Biochemist: Which surface does this minibinder cover on endoribonuclease YbeY from Chloroflexota?

The target sequence: MSAYSIHLNVRRAYRPLVPSKRLKRAISQTLAAHQVRHGAALTLIVTDDQTVQQLNRAHRGVDAPTDILSFPSEPFSEELAQEMLAVAEQAGALSPEIGAELQPYLGDLIIALPYTQRHAAELGHSLEDELVLLVIHGTLHLLGYDHDNAENQARMWQKQTELLTALGITKLKIPHFPLGESHEGTAD

The starting binder: SVEERKERARSAFRQTLLLLASLRTLLTRAVPPGSEAARRIDETLSEAQGEAIQVYIAVIPEIRRAAQ

Predicted structure:
């Protein structure tokens, strides 16, 4: 049983191509390596190229294809959060245990599957190994890693390599996340 | 301004994703694991998440400067 709450929202047509147990394990190991609190949650969305490219344009202003976007969690305003809690409490939807059950939500990862499949084929990688790399990469972004300069890139690459090696994946070619390019879908 | 309205839309989108994830957590805990209810919660909220993404993609280009 995983110590983390990892939900996969995979388009129906892509479900046979996605190794859900492997991806959840890779994400869980990435979180555990950073001592993330048990019960922490994230969602992995696997969808088509058009949706990801449109999100990249809409959210980051970059009209370019990409394999993964990361959307770190953004909490509700205090006013809205209080209104939501008051309504839920009046409806009997809250229990005395609610505070002990609240889990940090890390955010969402969104993968363009056909793009990833083509890119993996170009590099001579299996789709499954490429997807493992992507979820590790995206999860590190949700944890605050970046590759916006050489020092940050070196740190992120080292952690990626450690996690891939621990998962038995040692044959992926040179990282394809260039210096200074961000796959993060943040609203800075 | 247009930039402020776009930033509000980006923030609302991320908050919507958080809301859907929170709702999934609360509802799933209220039903037996592996039950038909659990499967319906998962399918319904996954569809809602997809629709939220499509609405967001459609809204951003419609934010206009005409509100000067």
């Amino acid at each position: 049983m995983s110590a983390y709450s990892i939900h996969l929202n995979v388009r129906r047509a892509y479900r046979p191509l996605v190794p859900s147990k492997r991806l959840k394990r890779a994400i869980s190991q990435t979180l555990a390596a950073h001592q993330v609190r048990h019960g922490a949650a994230l969602t992995l969305i696997v969808t088509d190229d058009q949706t990801v490219q449109q999100l990249n344009r809409a959210h980051r202003g970059v009209d370019a294809p990409t394999d993964i976007l990361s959307f770190p969690s953004e909490p509700f305003s205090e006013e809205l959060a209080q209104e939501m809690l008051a309504v839920a409490e009046q409806a009997g939807a809250l229990s005395p245990e609610i505070g002990a059950e609240l889990q940090p939500y890390l955010g969402d990862l969104i993968i363009a599957l056909p793009y990833t499949q083509r890119h993996a084929a170009e590099l001579g990688h299996s789709l499954e190994d490429e997807l493992v790399l992507l979820v590790i990469h995206g999860t590190l972004h949700l944890l605050g890693y970046d590759h916006d300069n050489a020092e940050n890139q070196a740190r992120m690459w080292q952690k990626q390599t450690e996690l891939l090696t621990a998962l038995g994946i040692t044959k992926l070619k040179i990282p394809h996340f260039p210096l200074g390019e961000s796959h993060e879908g943040t609203a800075d | 301004s247009v930039e402020e309205r776009k930033e509000r839309a980006r923030s609302a989108f991320r908050q919507t994703l958080l809301l859907l994830a929170s709702l999934r957590t609360l509802l799933t805990r209220a039903v037996p694991p592996g039950s038909e209810a659990a499967r319906r919660i998962d399918e319904t909220l996954s569809e809602a998440q997809g629709e939220a993404i499509q609405v967001y993609i459609a809204v951003i280009p419609e934010i206009r400067r005409a509100a000067q």

Structural biologist: Its two helices cover target strands carrying H7, N9, I45, F71 and D108, a helix bearing L55 and H59, and the loop around E74. Structures and outcomes alike come from computer prediction, not from an assay.

Biochemist: We judge each step against the incumbent, the best design so far. What about A to S at binder position 21, with R to Y at 24?

Structural biologist: The predicted effect is negative. Originally, A21 rests against target Y105, and R24 hydrogen-bonds to target H7. The variant cannot be placed reliably, and either mutation could be responsible.

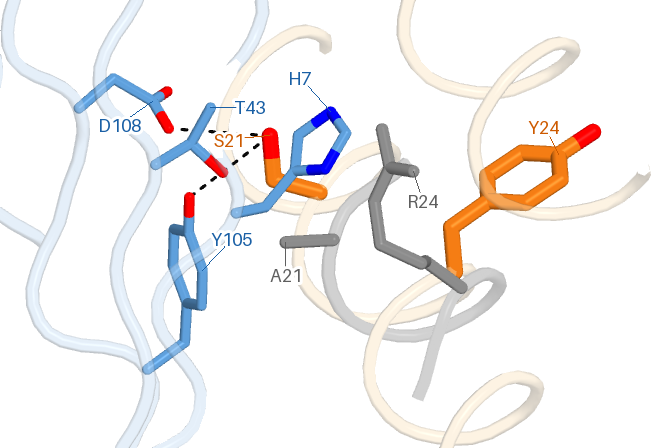
A to S at 21 and R to Y at 24, old side chains gray and new orange, with target residues including H7 and Y105 in blue. Throughout, dashed lines are the polar contacts of just the one model drawn; the text follows the consensus of the predictions, so the two can differ.

Biochemist: And F to Y at position 13?

Structural biologist: That has a strongly negative predicted effect. F13 lies against target L55 and F71. No dependable arrangement emerges for tyrosine, but burying its hydroxyl in that nonpolar patch may be costly.

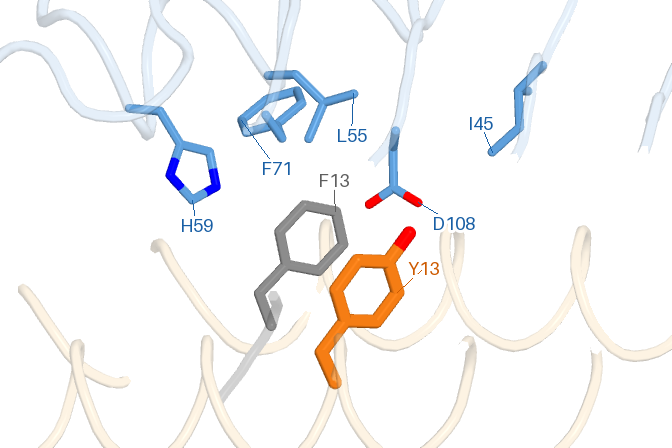
F to Y at 13, near target L55 and F71.

Biochemist: What does A to G at position 21 do?

Structural biologist: Its predicted effect is strongly positive, making this the incumbent. Glycine only grazes target Y105 and H7, while its neighbors rearrange. Binder L17 reaches target F71, T25 replaces R24 as the hydrogen-bond partner of target H7, and R24 bonds to the backbone of target L8. Although binder Q15 loses some loop contacts, removing the methyl may let the helix settle better against the strands.

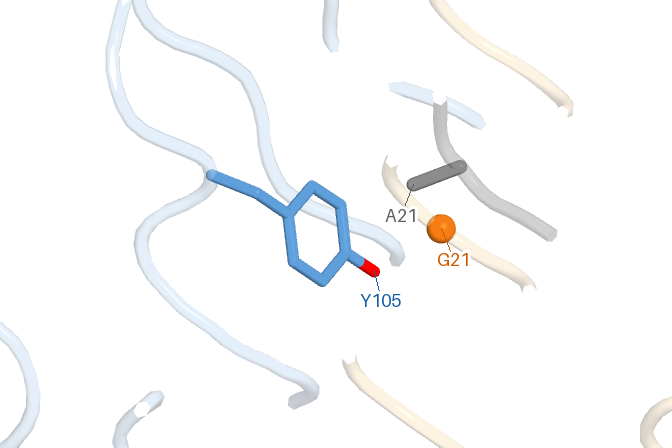
A to G at 21, beside target Y105.

Biochemist: How about R to E at position 10, with Q to M at 49?

Structural biologist: Strongly negative in the prediction, with no trustworthy placement. R10 hydrogen-bonds to the backbone of target H59, and Q49 to target N9 and D108. Neither new side chain normally donates hydrogen bonds, so both are suspects.

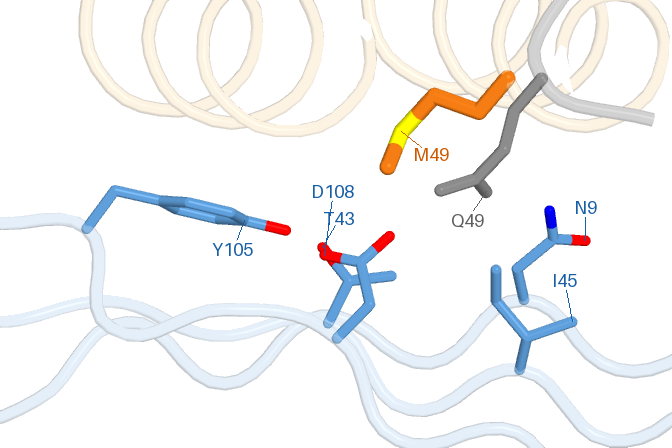
Q to M at 49, near target N9, I45 and D108.

Biochemist: Suppose we take L to Y at position 17 and L to V at 18?

Structural biologist: The pair has a large negative predicted effect. L17 sits against target F71 and D108, and L18 against target P75, F76 and Y105. The new geometry is uncertain; tyrosine might crowd its site, or valine might fall short of the loop.

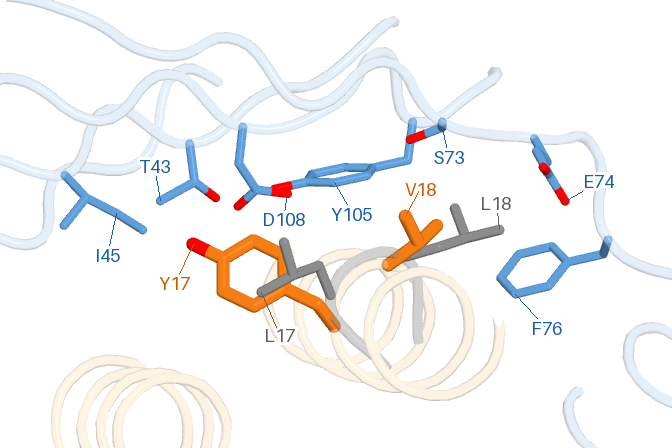
L to Y at 17 and L to V at 18, overlaid on the incumbent's pose, near target F76, Y105 and D108.

Biochemist: What about S to Q at position 46?

Structural biologist: Here the predicted effect is negative. Glutamine still touches target N9, but the hydrogen bond from the binder backbone to that residue disappears, as does one between binder Q54 and target T51. The longer side chain may nudge the second helix out of position.

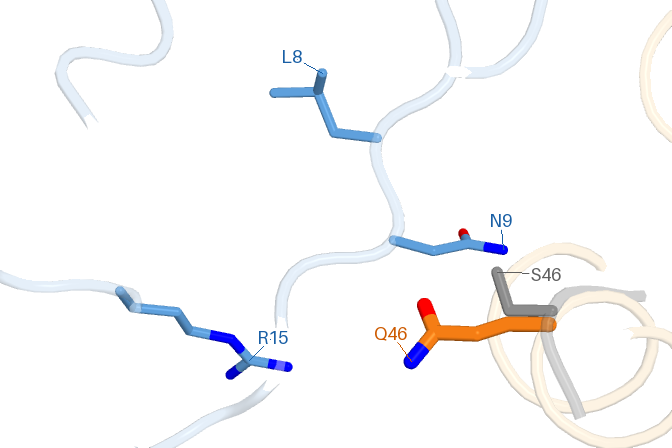
S to Q at 46, near target L8 and N9.

Biochemist: And L to T at position 18, with G to N at 50?

Structural biologist: The predicted effect is positive, and both are carried forward. T18 trades leucine's contacts with target P75 and Y105 for contact with target S73 and a hydrogen bond to the backbone of target E74. N50 hydrogen-bonds to target N9, which glycine hardly reaches. Each finds a polar partner, so the credit cannot be divided.

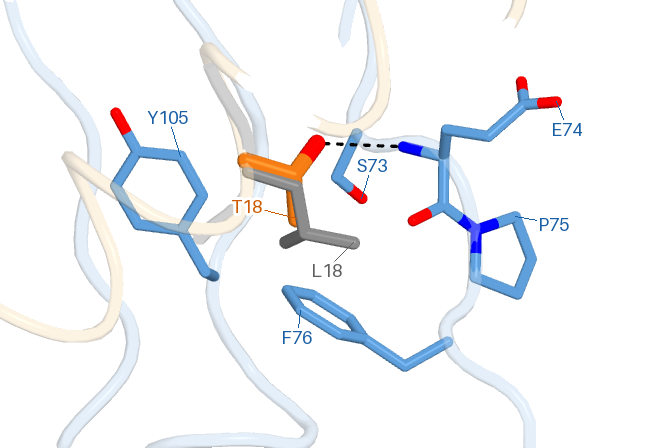
L to T at 18, beside target S73, E74 and F76.

Biochemist: What happens with Q to I at position 49?

Structural biologist: A negative effect is predicted. Isoleucine gives up the hydrogen bonds to target N9 and D108 and only skims target I45. This site seems to need glutamine's reach and polar tip.

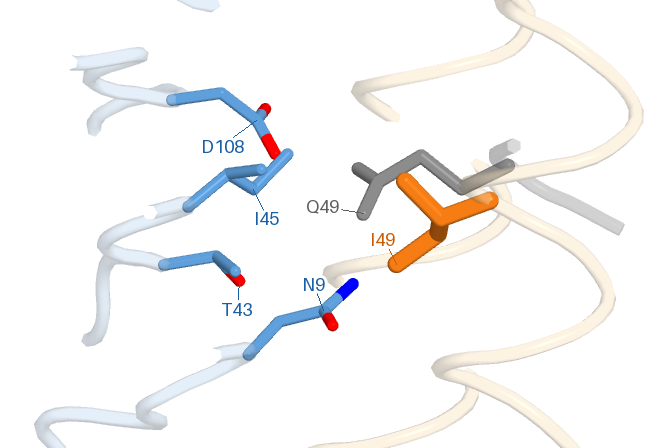
Q to I at 49, near target N9, I45 and D108.

Biochemist: Consider L to H at position 17, with R to L at 29.

Structural biologist: Together their predicted effect is negative. H17 adds hydrogen bonds to target D108 and the backbone of target P72, but binder Q49 loses its own bond to that aspartate. L29 forfeits arginine's bonds to target S5 and the backbone of target G39. The gains apparently fail to cover the losses.

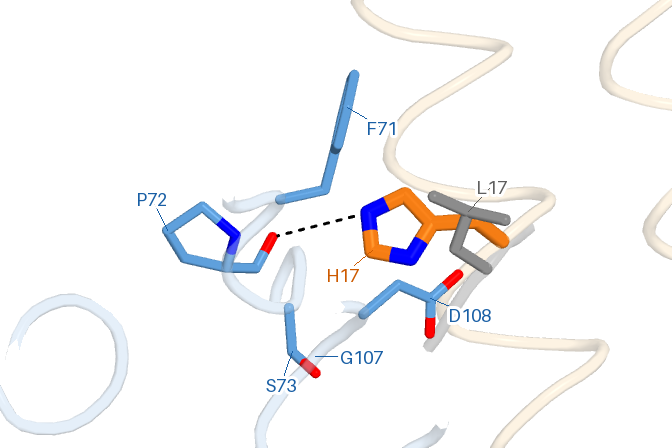
L to H at 17, near target F71, P72 and D108.

Biochemist: How do S to V at position 11 and L to Y at 26 fare?

Structural biologist: They are about neutral in the prediction, so the incumbent stays. V11 touches target E74 without serine's hydrogen bond. Y26 leaves leucine's patch of target A88, L94 and L102 and merely brushes target E101. Neither original interaction appears essential.

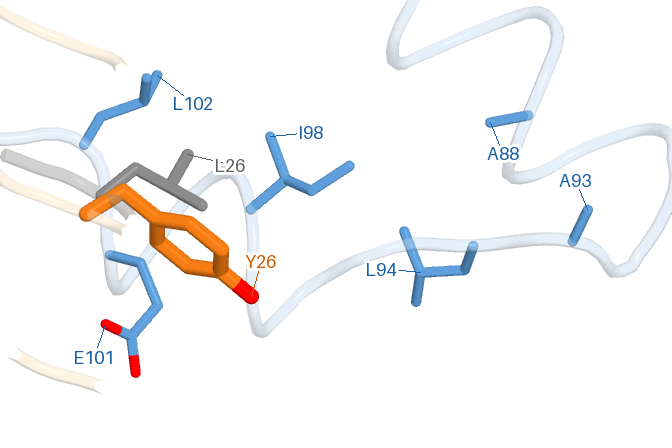
L to Y at 26, near target L94, E101 and L102.

Biochemist: What about Y to F at position 56, with R to E at 64?

Structural biologist: This step has a positive predicted effect and becomes the incumbent. F56 keeps the ring against target L55, A58 and H59. The hydroxyl's bond to that histidine goes, and binder R14 forms one instead. E64 makes a salt bridge with target R57, where arginine has no lasting contact. Charge complementarity is a plausible explanation, though neither mutation is tested alone.

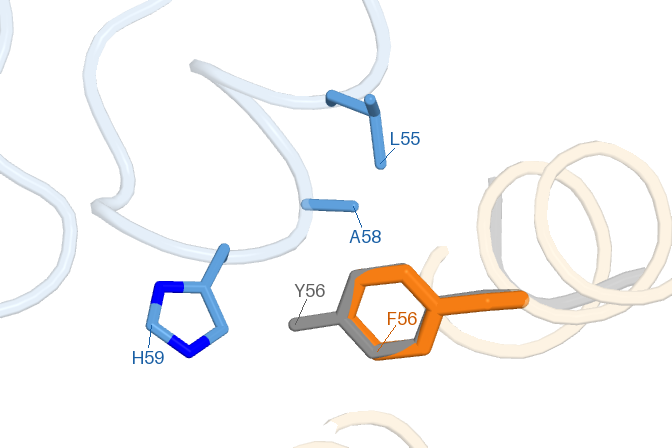
Y to F at 56, beside target L55, A58 and H59.

Biochemist: And R to Y at position 29, with F to M at 56?

Structural biologist: The predicted effect comes out negative. Y29 loses arginine's hold on target S5 and G39 and finds no stable substitute. M56 retains target L55 and A58 but loses target H59, whose hydrogen bond with binder R14 also goes. Either site could account for it.

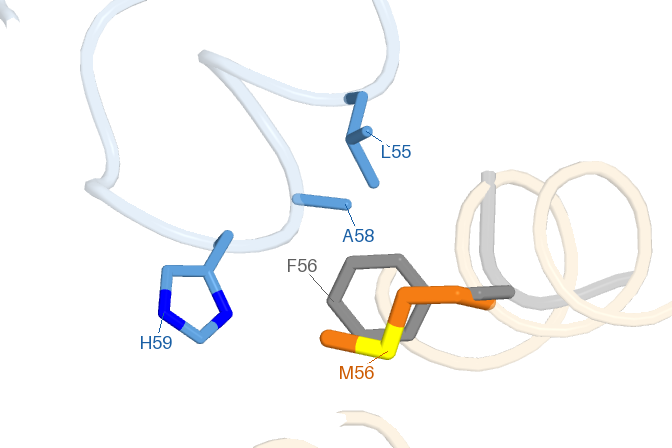
F to M at 56, beside target L55, A58 and H59.

Biochemist: What does L to Y at position 17 do alone?

Structural biologist: Its predicted effect is strongly negative. Tyrosine keeps contact with target D108 but swaps target F71 for I45, while binder S11, Q15 and R29 each lose an interaction. The ring is probably too bulky here, disturbing much of the first helix.

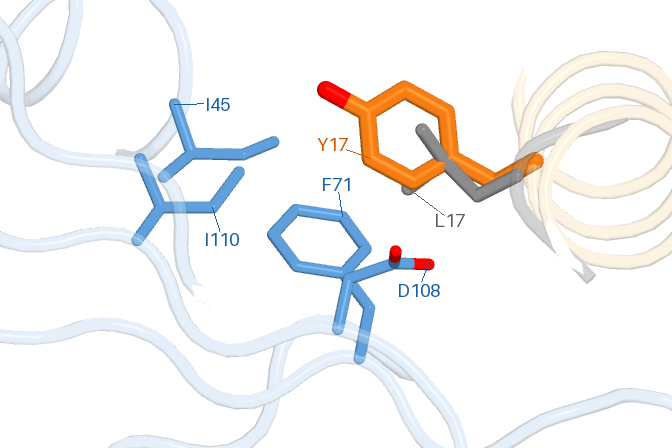
L to Y at 17, near target I45, F71 and D108.

Biochemist: And R to N at position 24?

Structural biologist: Essentially no effect is predicted, and R24 stays. Asparagine still lies against target H7 but drops the bond to the backbone of target L8, suggesting that bond is dispensable. Binder Q49 also loses its bond to target D108 without evident cost.

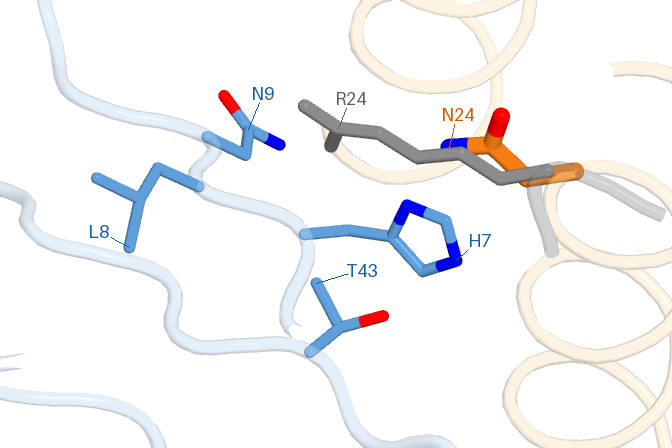
R to N at 24, near target H7 and L8.

Biochemist: How about T to I at position 16, with S to K at 22?

Structural biologist: The predicted effect is neutral, so neither is kept. Position 16 makes no persistent target contact either way. K22 leans on target F76 and Y105, where serine scarcely reaches the latter, but the extra contact brings no clear benefit.

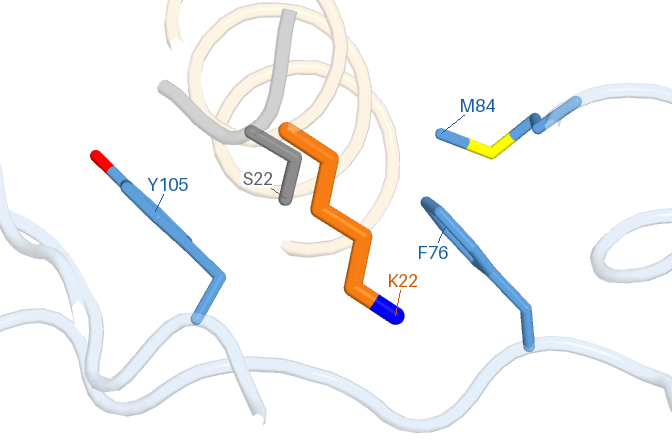
S to K at 22, near target F76 and Y105.

Biochemist: What follows from L to N at position 19?

Structural biologist: Little predicted change, leaving the incumbent in place. Both side chains touch target F76. Binder Q54 regains its bond to target T51, while binder S11, Q15 and L17 shed contacts. Position 19 apparently need not be hydrophobic.

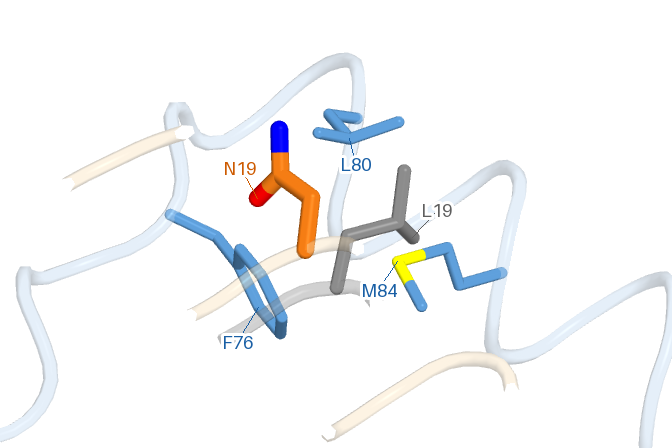
L to N at 19, near target F76 and M84.

Biochemist: And R to Q at position 24, with S to N at 46?

Structural biologist: The pair is predicted to be neutral and is not retained. Q24 keeps contact with target H7, and N46 takes over bonding to the backbone of target L8. Unlike glutamine at 46, asparagine preserves the binder backbone's bond to target N9, which may explain why it is tolerated.

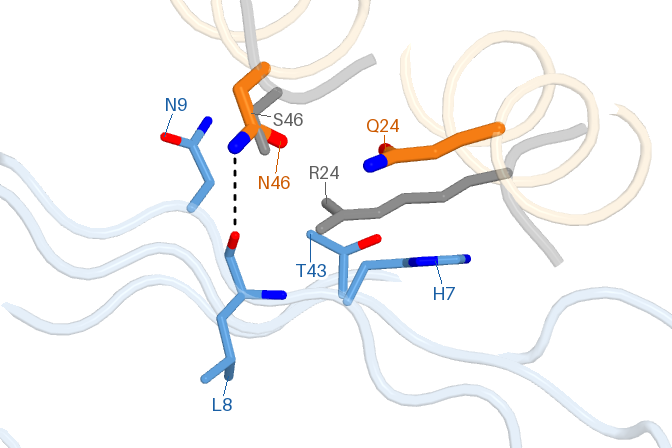
R to Q at 24 and S to N at 46, near target H7, L8 and N9.

Biochemist: What about R to H at position 14, with L to H at 17?

Structural biologist: Their predicted effect is negative. H14 keeps the hydrogen bond to target H59 but loses the salt bridge to target E74, as expected of a shorter, mostly uncharged side chain. H17 touches target F71 but lacks leucine's contact with target D108. Both losses may contribute.

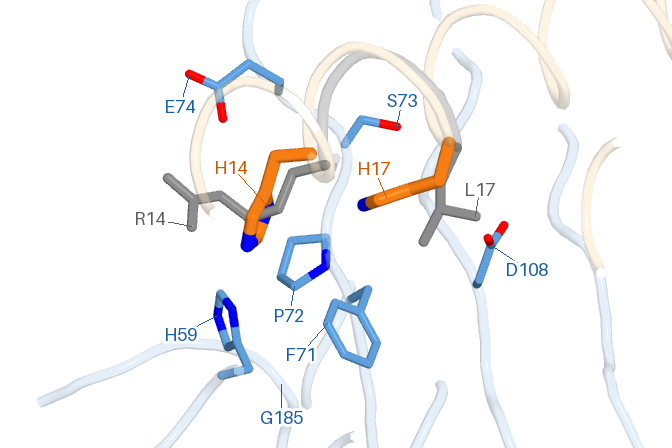
R to H at 14 and L to H at 17, near target H59, F71, E74 and D108.

Biochemist: Which design ranks best overall?

Structural biologist: The one carrying A to G at 21, L to T at 18, G to N at 50, Y to F at 56 and R to E at 64. Against the start, their combined predicted effect is strongly positive, and the interface is modelled with confidence.

Its sequence: SVEERKERARSAFRQTLTLLGSLRTLLTRAVPPGSEAARRIDETLSEAQNEAIQVFIAVIPEIERAAQ

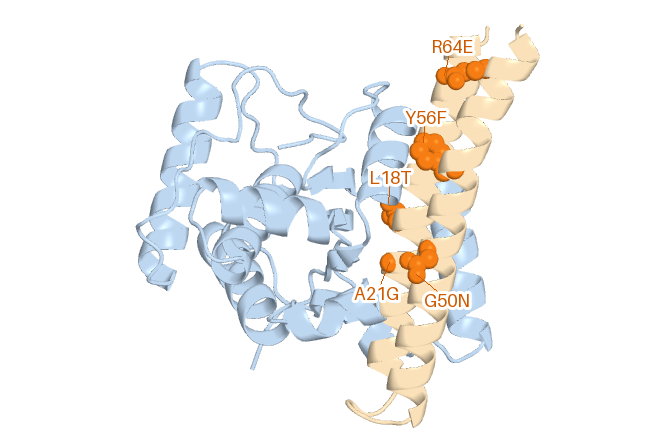
The whole complex, target pale blue and binder pale orange, with side chains that differ from the start as orange spheres.

Biochemist: So what does this target want from a binder?

Structural biologist: The predictions favor a nonpolar center, with binder F13, L17, I53, F56 and I57 covering the patch around target L55 and F71, and glycine at 21, where room seems limited.

Around that center they favor matched polar groups: R10 toward the backbone of target H59, R14 opposite target E74, R29 reaching target S5 and G39, and Q49 bonding to target N9 and D108. They also favor small, polar T18 at the loop together with N50 at target N9, and F56 together with acidic E64 opposite target R57. Apart from Q49, the evidence for these comes from paired mutations.

Binder positions 11, 16, 19, 22 and 26 tolerate the replacements tried, and 24 accepts an amide. The predictions argue against tyrosine at 13 or 17 above all, and also against glutamine at 46 or a nonpolar side chain at 49.